# A nanobody against a flagellar operon protein

A site built from helices and loops, with charged side chains beside nonpolar ones, poses a double problem: a binder must cover hydrophobic surface while replacing the hydrogen bonds that polar groups lose when water leaves. The flagellar operon protein TIGR03826 from Dethiosulfovibrio presented such a site.

Target sequence, possibly a single domain: MSGGSGIKACALCGRAFFGTSEDMACGDCEGRYRRLRDQVREYLWHQPGQVASIDQISADLGVPMKIMRELMKDPRFKGKEID

Starting nanobody: DVQLVESGGGLVQAGGSLRVSCAASGRPLSKYIVGWFRQAPGKEREFVAAIKWSDGTTYYADSVKGRFTISRDSAKNTVYLQMNSLKPEDTAVYYCAAVGPHLPPIVTDSNDYFYWGQGTQVTVSS

Modelled complex:
């Protein structure tokens, strides 16, 4: 059954992988995902009120909306920093 | 989002010239880094050239320096790759790629680019 993990889709490449609720990206994409997450945090830190819409972040950081929607599923961003 | 469409590929004799274009829609490229990569059959995708739109800085792979020129046209939201003195080893699918200004990439690393076109075939016959 569950061993604390499950099948998930990678936030960057979309490929199925085995991971926990905190794992957003497969092993091949983990480094790129972490850099992206850190850059989004840095971007938000410099915004008025530390809030921005997903479209604004996508436009300013040059990240596809598909990937931004996957980032929104990350518990570290949910409900607080991104409209 | 940005959509990238390459065009201008084709068949050309060795020693000839060809210009490929990358037209962007959805958003202006004016703050982006735009790169060209190529992939020949059975080989890994390799860096060809890139331009940082904001200051015009260009980067070239050693294998194409002096033969290829990357340029931009802001009015058309388009990047060009002028390829002169073409060789059979230049035969490949040429891909346009872009990444936004807040994620400075390793310019030569295809994994750092988020937007990709579908590619245009360039074939150089001997």
């Amino acid at each position: 059954m569950s061993g604390g993990s499950g099948i998930k889709a990678c936030a960057l490449c979309g490929r199925a992988f085995f991971g926990t609720s905190e794992d957003m990206a497969c092993g091949d994409c983990e480094g790129r995902y972490r850099r992206l997450r850190d850059q989004v945090r840095e971007y938000l830190w410099h915004q008025p009120g530390q809030v921005a819409s997903i479209d604004q972040i996508s436009a300013d950081l040059g990240v596809p909306m598909k990937i931004m929607r996957e980032l929104m599923k990350d518990p570290r961003f949910k409900g607080k920093e991104i409209d | 989002d940005v959509q990238l469409v390459e065009s201008g590929g084709g068949l050309v004799q060795a020693g000839g010239s060809l210009r490929v274009s990358c037209a962007a829609s959805g958003r202006p490229l004016s703050k982006y880094i735009v790169g060209w990569f190529r992939q020949a059959p059975g080989k890994e995708r390799e860096f060809v050239a890139a331009i940082k739109w904001s200051d015009g800085t260009t980067y070239y792979a050693d294998s194409v320096k002096g033969r290829f020129t990357i340029s931009r046209d802001s009015a058309k939201n388009t990047v060009y790759l002028q390829m002169n003195s073409l060789k059979p080893e230049d035969t490949a699918v040429y891909y346009c790629a872009a990444v936004g200004p807040h994620l400075p990439p390793i310019v030569t690393d295809s994994n750092d680019y988020f937007y990709w076109g579908q590619g245009t075939q360039v074939t150089v016959s001997s």

All structures and binding effects described here came from computational prediction, not from experiment. Numbering is sequential along each chain. Each mutant was made from, and compared with, the best nanobody so far, called the template.

## Mutant 1: Asn102 and Asp114

In the nanobody's third binding loop, CDR3, asparagine went in place of His102 and aspartate in place of Phe114. Their original contacts were unknown, since the starting design could not be placed reliably on the target. The mutant was predicted to bind more weakly. Its placement was also uncertain, leaving the loss unexplained.

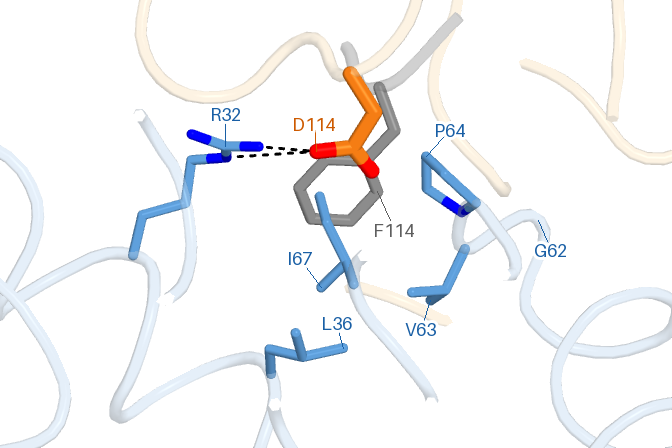
The Asp114 substitution (old side chain gray, new orange), with target Arg32, Leu36, Val63 and Ile67 in blue. Throughout, dashed lines are the polar contacts of just the one model drawn; only those that persist from model to model count as bonds in the text.

## Mutant 2: Arg100

Arginine was put in place of Gly100, a CDR3 residue with no assignable partners. Predicted binding weakened, and no dependable complex emerged to show why.

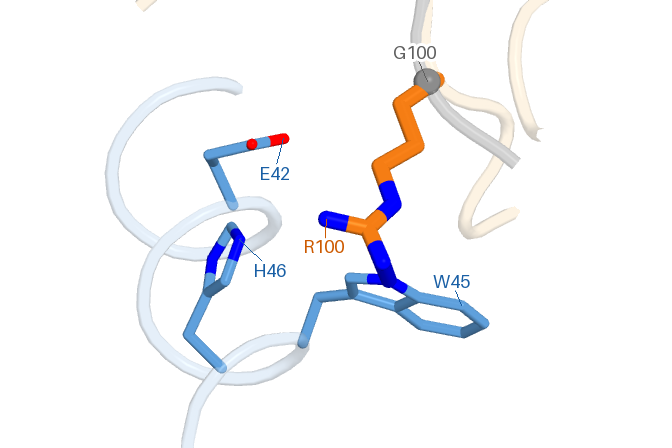
The Arg100 substitution with target Glu42, Trp45 and His46, the old binder overlaid on the new pose.

## Mutant 3: Leu27 and Leu114

Leucine went in place of both Arg27, in CDR1, and Phe114, neither of which had defined contacts. This mutant was predicted to bind more weakly. Its orientation remained unresolved, and neither substitution could be blamed separately.

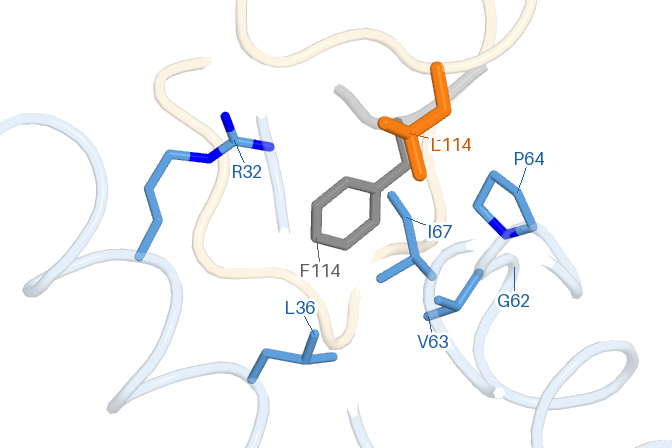
The Leu114 substitution with target Arg32, Leu36, Val63 and Ile67.

## Mutant 4: Trp114

Tryptophan was introduced in place of Phe114, whose partners were unknown. The mutant was predicted to bind more tightly and became the template.

A well-defined complex now appeared, with Trp114 against target Leu12, Arg32, Leu36, Val63, Pro64 and Ile67. The broad indole ring probably covered this mostly nonpolar patch more fully than phenylalanine or leucine could, without the cost of burying an aspartate's charge.

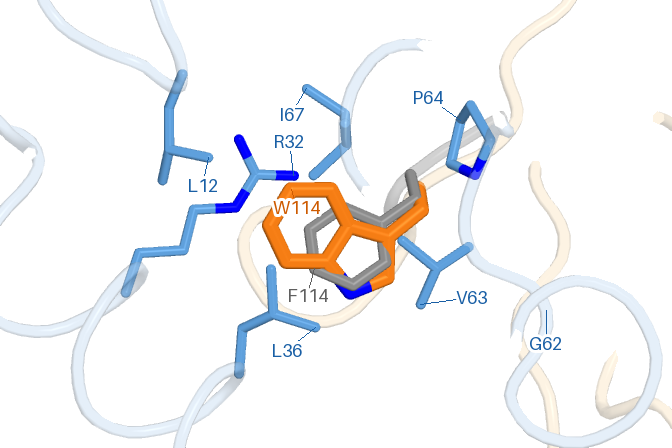
The Trp114 substitution with target Leu12, Arg32, Leu36, Val63, Pro64 and Ile67.

## Mutant 5: Lys32, Met100, Thr103 and Ser115

This mutant carried lysine in place of Tyr32, methionine in place of Gly100, threonine in place of Leu103 and serine in place of Tyr115. Tyr32, Gly100 and Tyr115 had hydrogen-bonded to the target backbone at Ala59, Leu61 and Val63 respectively, while Leu103 had touched target Gln39.

Predicted binding was far weaker, and the defined arrangement vanished. Disturbing several backbone bonds together was a plausible cause.

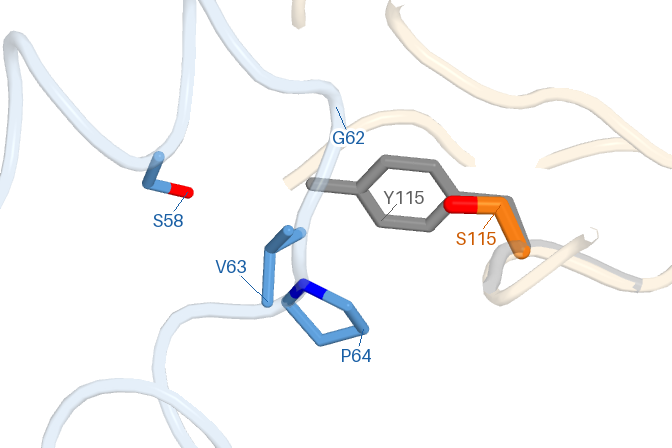
The Ser115 substitution, overlaid on the template's pose, with target Gly62, Val63 and Pro64.

## Mutant 6: Arg115

Arginine alone went in place of Tyr115, which had lain along target Gly62, Val63 and Pro64. The mutant was predicted to bind much more weakly and had no settled orientation. A flexible, charged chain probably could not reproduce the ring's fit against this uncharged loop.

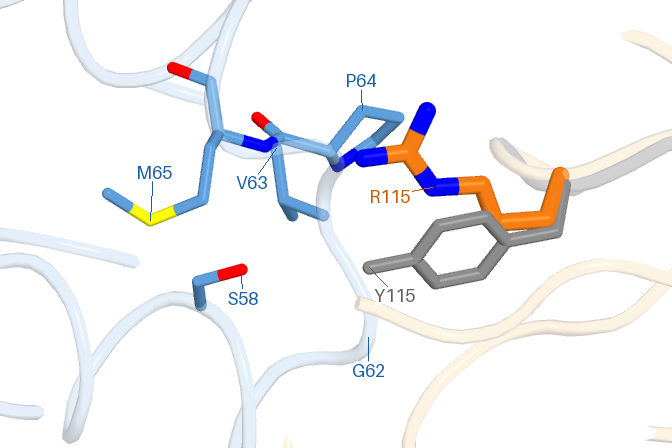
The Arg115 substitution, overlaid on the template's pose, with target Gly62, Val63, Pro64 and Met65.

## Mutant 7: Met100

Methionine was put in place of Gly100, whose backbone had bonded to that of target Leu61. Predicted affinity fell sharply, and contacts could no longer be assigned. The close approach of the two backbones may have left no room for a large side chain.

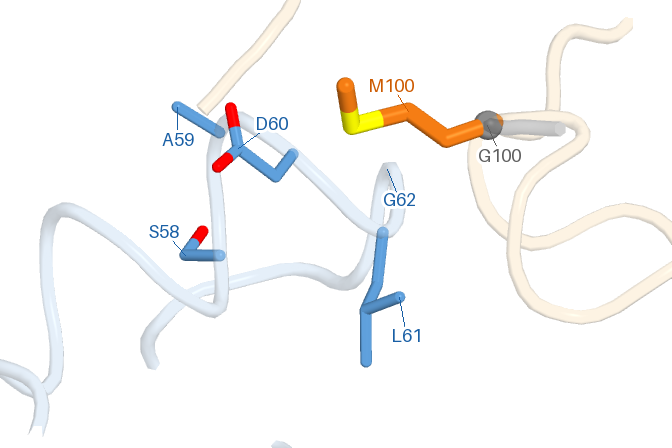
The Met100 substitution, overlaid on the template's pose, with target Asp60, Leu61 and Gly62.

## Mutant 8: Asp114

Aspartate went in place of Trp114, which had covered the patch around target Leu36 and Val63. Much weaker binding was predicted, with no reliable complex. A small carboxylate presumably offered little nonpolar surface and was costly to strip of water.

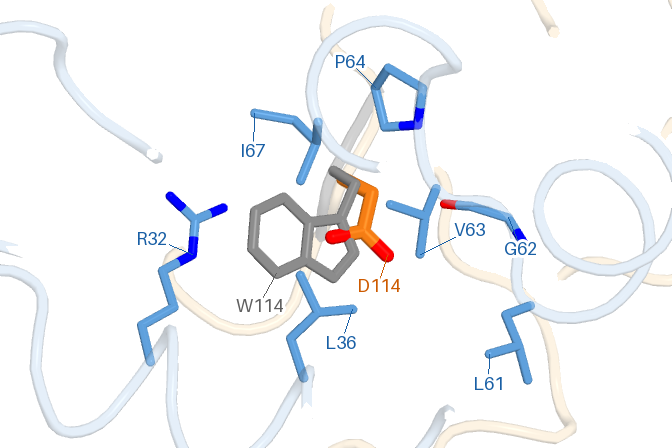
The Asp114 substitution, overlaid on the template's pose, with target Arg32, Leu36, Val63 and Ile67.

## Mutant 9: Tyr100

Tyrosine was tried in place of Gly100, the backbone partner of target Leu61. The mutant was predicted to bind far more weakly, and its position became uncertain. An aromatic ring had fared as poorly as methionine, suggesting that bulk itself was the obstacle.

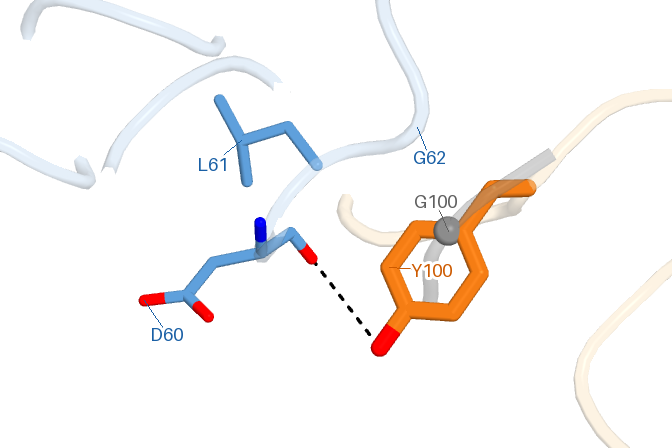
The Tyr100 substitution with target Asp60, Leu61 and Gly62.

## Mutant 10: Leu102 and Tyr103

Leucine went in place of His102, which had touched target Tyr43 and Leu61, and tyrosine in place of Leu103, which had met target Gln39. Tighter binding was predicted, and both substitutions joined Trp114 in the template.

Leu102 kept only the Tyr43 contact. Tyr103 rested against target Glu42, Tyr43 and Leu61 and hydrogen-bonded to the Glu42 backbone. A ring bearing a hydroxyl may have suited this partly polar surface, although neither substitution was tested alone.

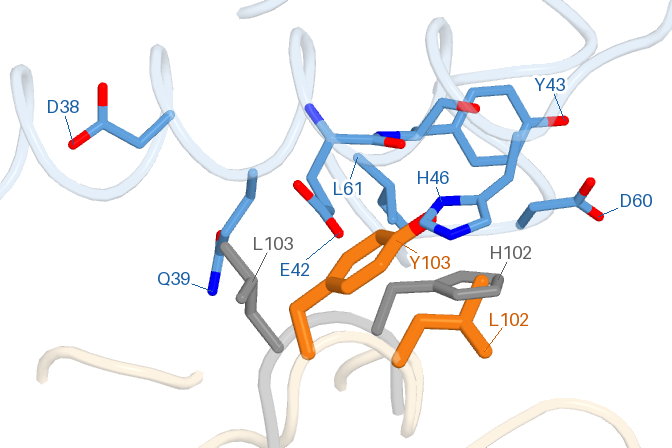
The Tyr103 and Leu102 substitutions with target Gln39, Glu42, Tyr43 and Leu61.

## Mutant 11: Ile32 and Thr115

Isoleucine stood in place of Tyr32 and threonine in place of Tyr115. Both tyrosines had touched target Gly62 and bonded to the nearby backbone. The mutant was predicted to bind much more weakly, with no trustworthy geometry. The shorter, branched side chains probably could not span the same distances.

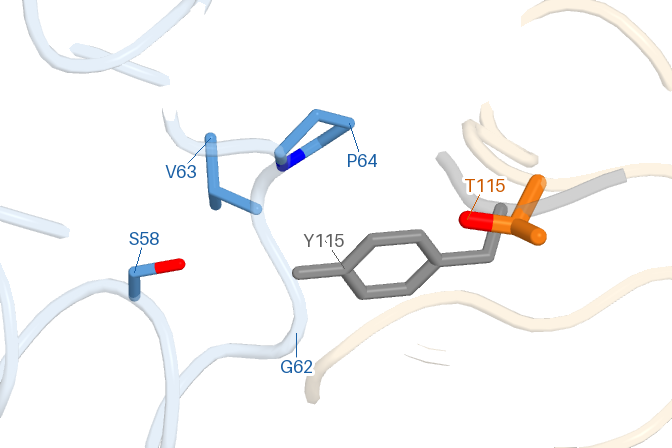
The Thr115 substitution with target Ser58, Gly62, Val63 and Pro64.

## Mutant 12: Trp32, Arg111, Pro112 and Ser115

The substitutions were tryptophan in place of Tyr32, arginine in place of Asn111, proline in place of Asp112 and serine in place of Tyr115. The tyrosines had bonded to target Ala59 and Val63, the Asn111 backbone had bonded to target Arg32, and Asp112 had formed a salt bridge with target Arg35.

Computed affinity dropped steeply, and no clear complex remained. Removing an acid and adding a base near two target arginines may have compounded the loss of the tyrosines.

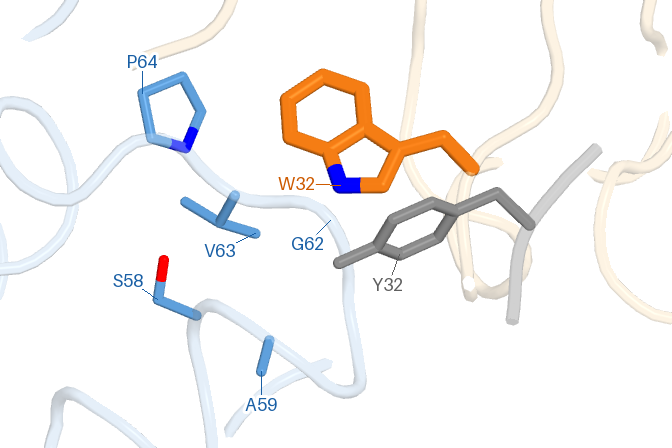
The Trp32 substitution with target Ser58, Ala59 and Gly62.

## Mutant 13: Ile102 and Met103

Isoleucine went in place of Leu102 and methionine in place of Tyr103. Both old residues had touched target Tyr43, and the tyrosine also Glu42 and Leu61. This mutant was predicted to bind far more weakly.

Ile102 met target Tyr43 and Leu61, but Met103 reached only Gln39, and the nanobody's Tyr32 no longer leaned on target Ala59. Losing the ring and hydrogen bond at position 103 was a possible cause, though not an isolated one.

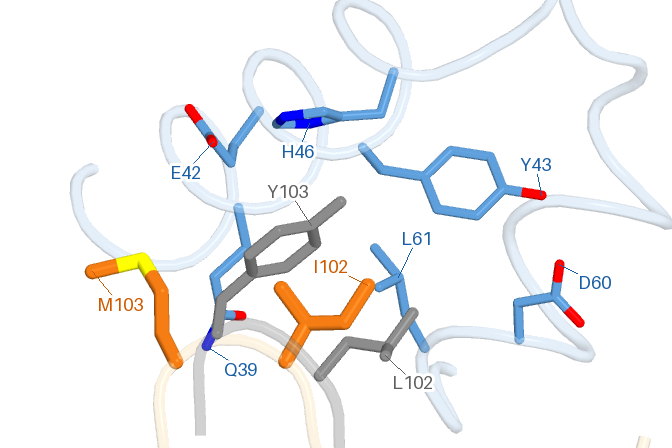
The Met103 and Ile102 substitutions with target Gln39, Glu42, Tyr43 and Leu61.

## Mutant 14: Lys99 and Glu103

Lysine was put in place of Val99, which had grazed target Leu61 and Gly62, and glutamate in place of Tyr103, the partner of target Glu42, Tyr43 and Leu61. The prediction was for weaker binding.

Neither new residue made a persistent contact. The nanobody's Leu102 gained target Gln39, while its Tyr115 lost packing against Val63. Both charges may have favored water over this surface.

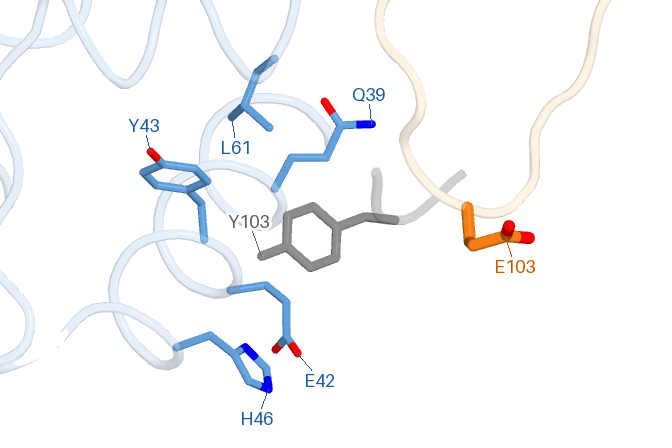
The Glu103 substitution with target Gln39, Glu42, Tyr43 and Leu61.

## Mutant 15: Thr28

Threonine went in place of Pro28, a CDR1 residue with no lasting target contact. The mutant was predicted to bind more weakly. Thr28 was equally unengaged, so contacts did not explain the result.

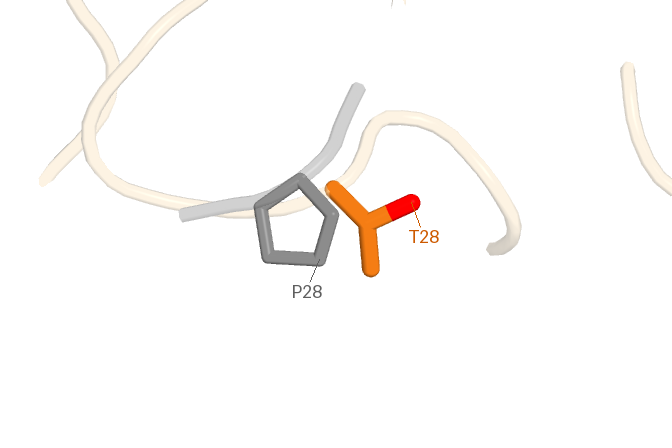
The Thr28 substitution, with no target residue near enough to draw.

## Mutant 16: Asn103, Trp111, Tyr114 and Val115

This mutant had asparagine in place of Tyr103, tryptophan in place of Asn111, tyrosine in place of Trp114 and valine in place of Tyr115. The old residues' target partners had included Glu42, Arg32, Leu36 and Pro64 respectively.

Predicted binding was much weaker, and the nanobody could not be positioned reliably. Shrinking three aromatic residues together probably removed too much packing.

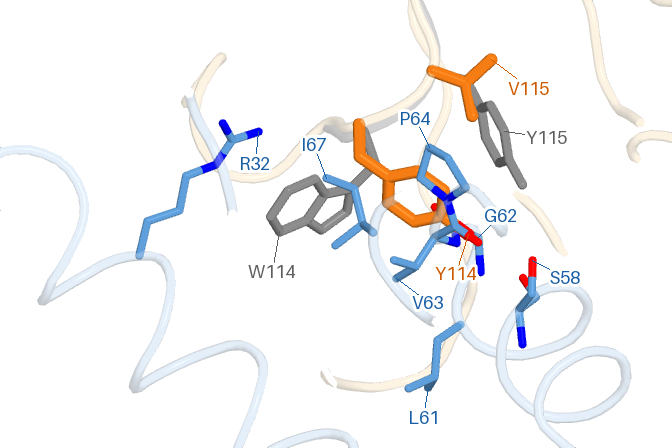
The Tyr114 and Val115 substitutions, overlaid on the template's pose, with target Arg32, Val63, Pro64 and Ile67.

## Mutant 17: Thr28, Ile101, Gly104 and His106

Threonine went in place of Pro28, isoleucine in place of Pro101, glycine in place of Pro104 and histidine in place of Ile106. Pro28 had lacked a steady partner, Pro101 had brushed target Asp60, and Ile106 had grazed target Arg35, to which the Pro104 backbone was bonded. The mutant was predicted to bind more tightly, and all four substitutions were kept.

Contacts at these positions were unchanged, but others shifted. Leu102 now met target Asp60, Tyr103 traded packing on target Glu42 for Leu36 and Val63, and Tyr32 lost its packing on target Ala59. Removing two prolines may have let CDR3 settle onto more nonpolar surface. No single substitution could be credited, and Thr28 alone had been unfavorable.

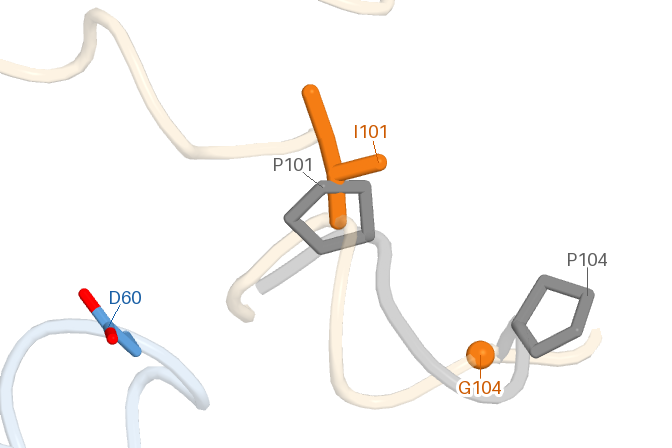
The Gly104 and Ile101 substitutions with target Asp60.

## The resulting nanobody

Mutant 17 was the best overall, predicted to bind far more tightly than the starting design through a confidently modelled interface. It carried Thr28, Ile101, Leu102, Tyr103, Gly104, His106 and Trp114.

Final sequence: DVQLVESGGGLVQAGGSLRVSCAASGRTLSKYIVGWFRQAPGKEREFVAAIKWSDGTTYYADSVKGRFTISRDSAKNTVYLQMNSLKPEDTAVYYCAAVGILYGPHVTDSNDYWYWGQGTQVTVSS

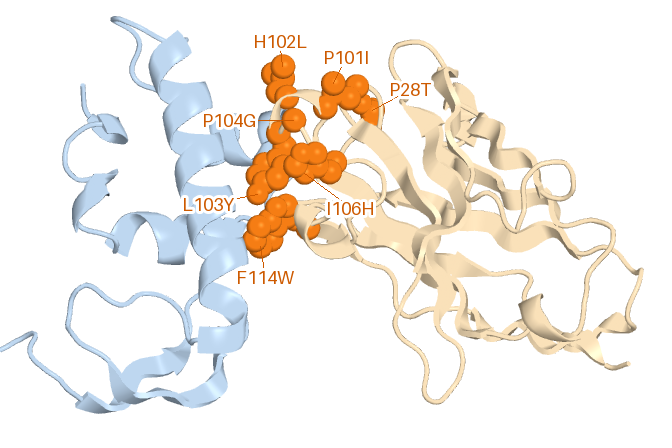
The final complex, target pale blue and nanobody pale orange, with substituted side chains as orange spheres.

## What this target asked of a binder

The predictions favored tryptophan at nanobody position 114, over the target's nonpolar patch, tyrosine at 115, along its loop, and glycine at 100, where the backbones met. Tyrosines at 32 and 103 also appeared useful, though only combined substitutions tested them. In the final model, nanobody Asp112 and Lys31 added salt bridges to target Arg35 and Asp60 respectively.

The predictions disfavored bulk at 100, smaller or charged side chains at 114, and replacement of the interface tyrosines. They pointed to aromatic rings on the nonpolar surface, held in register by hydrogen bonds to the target's backbone.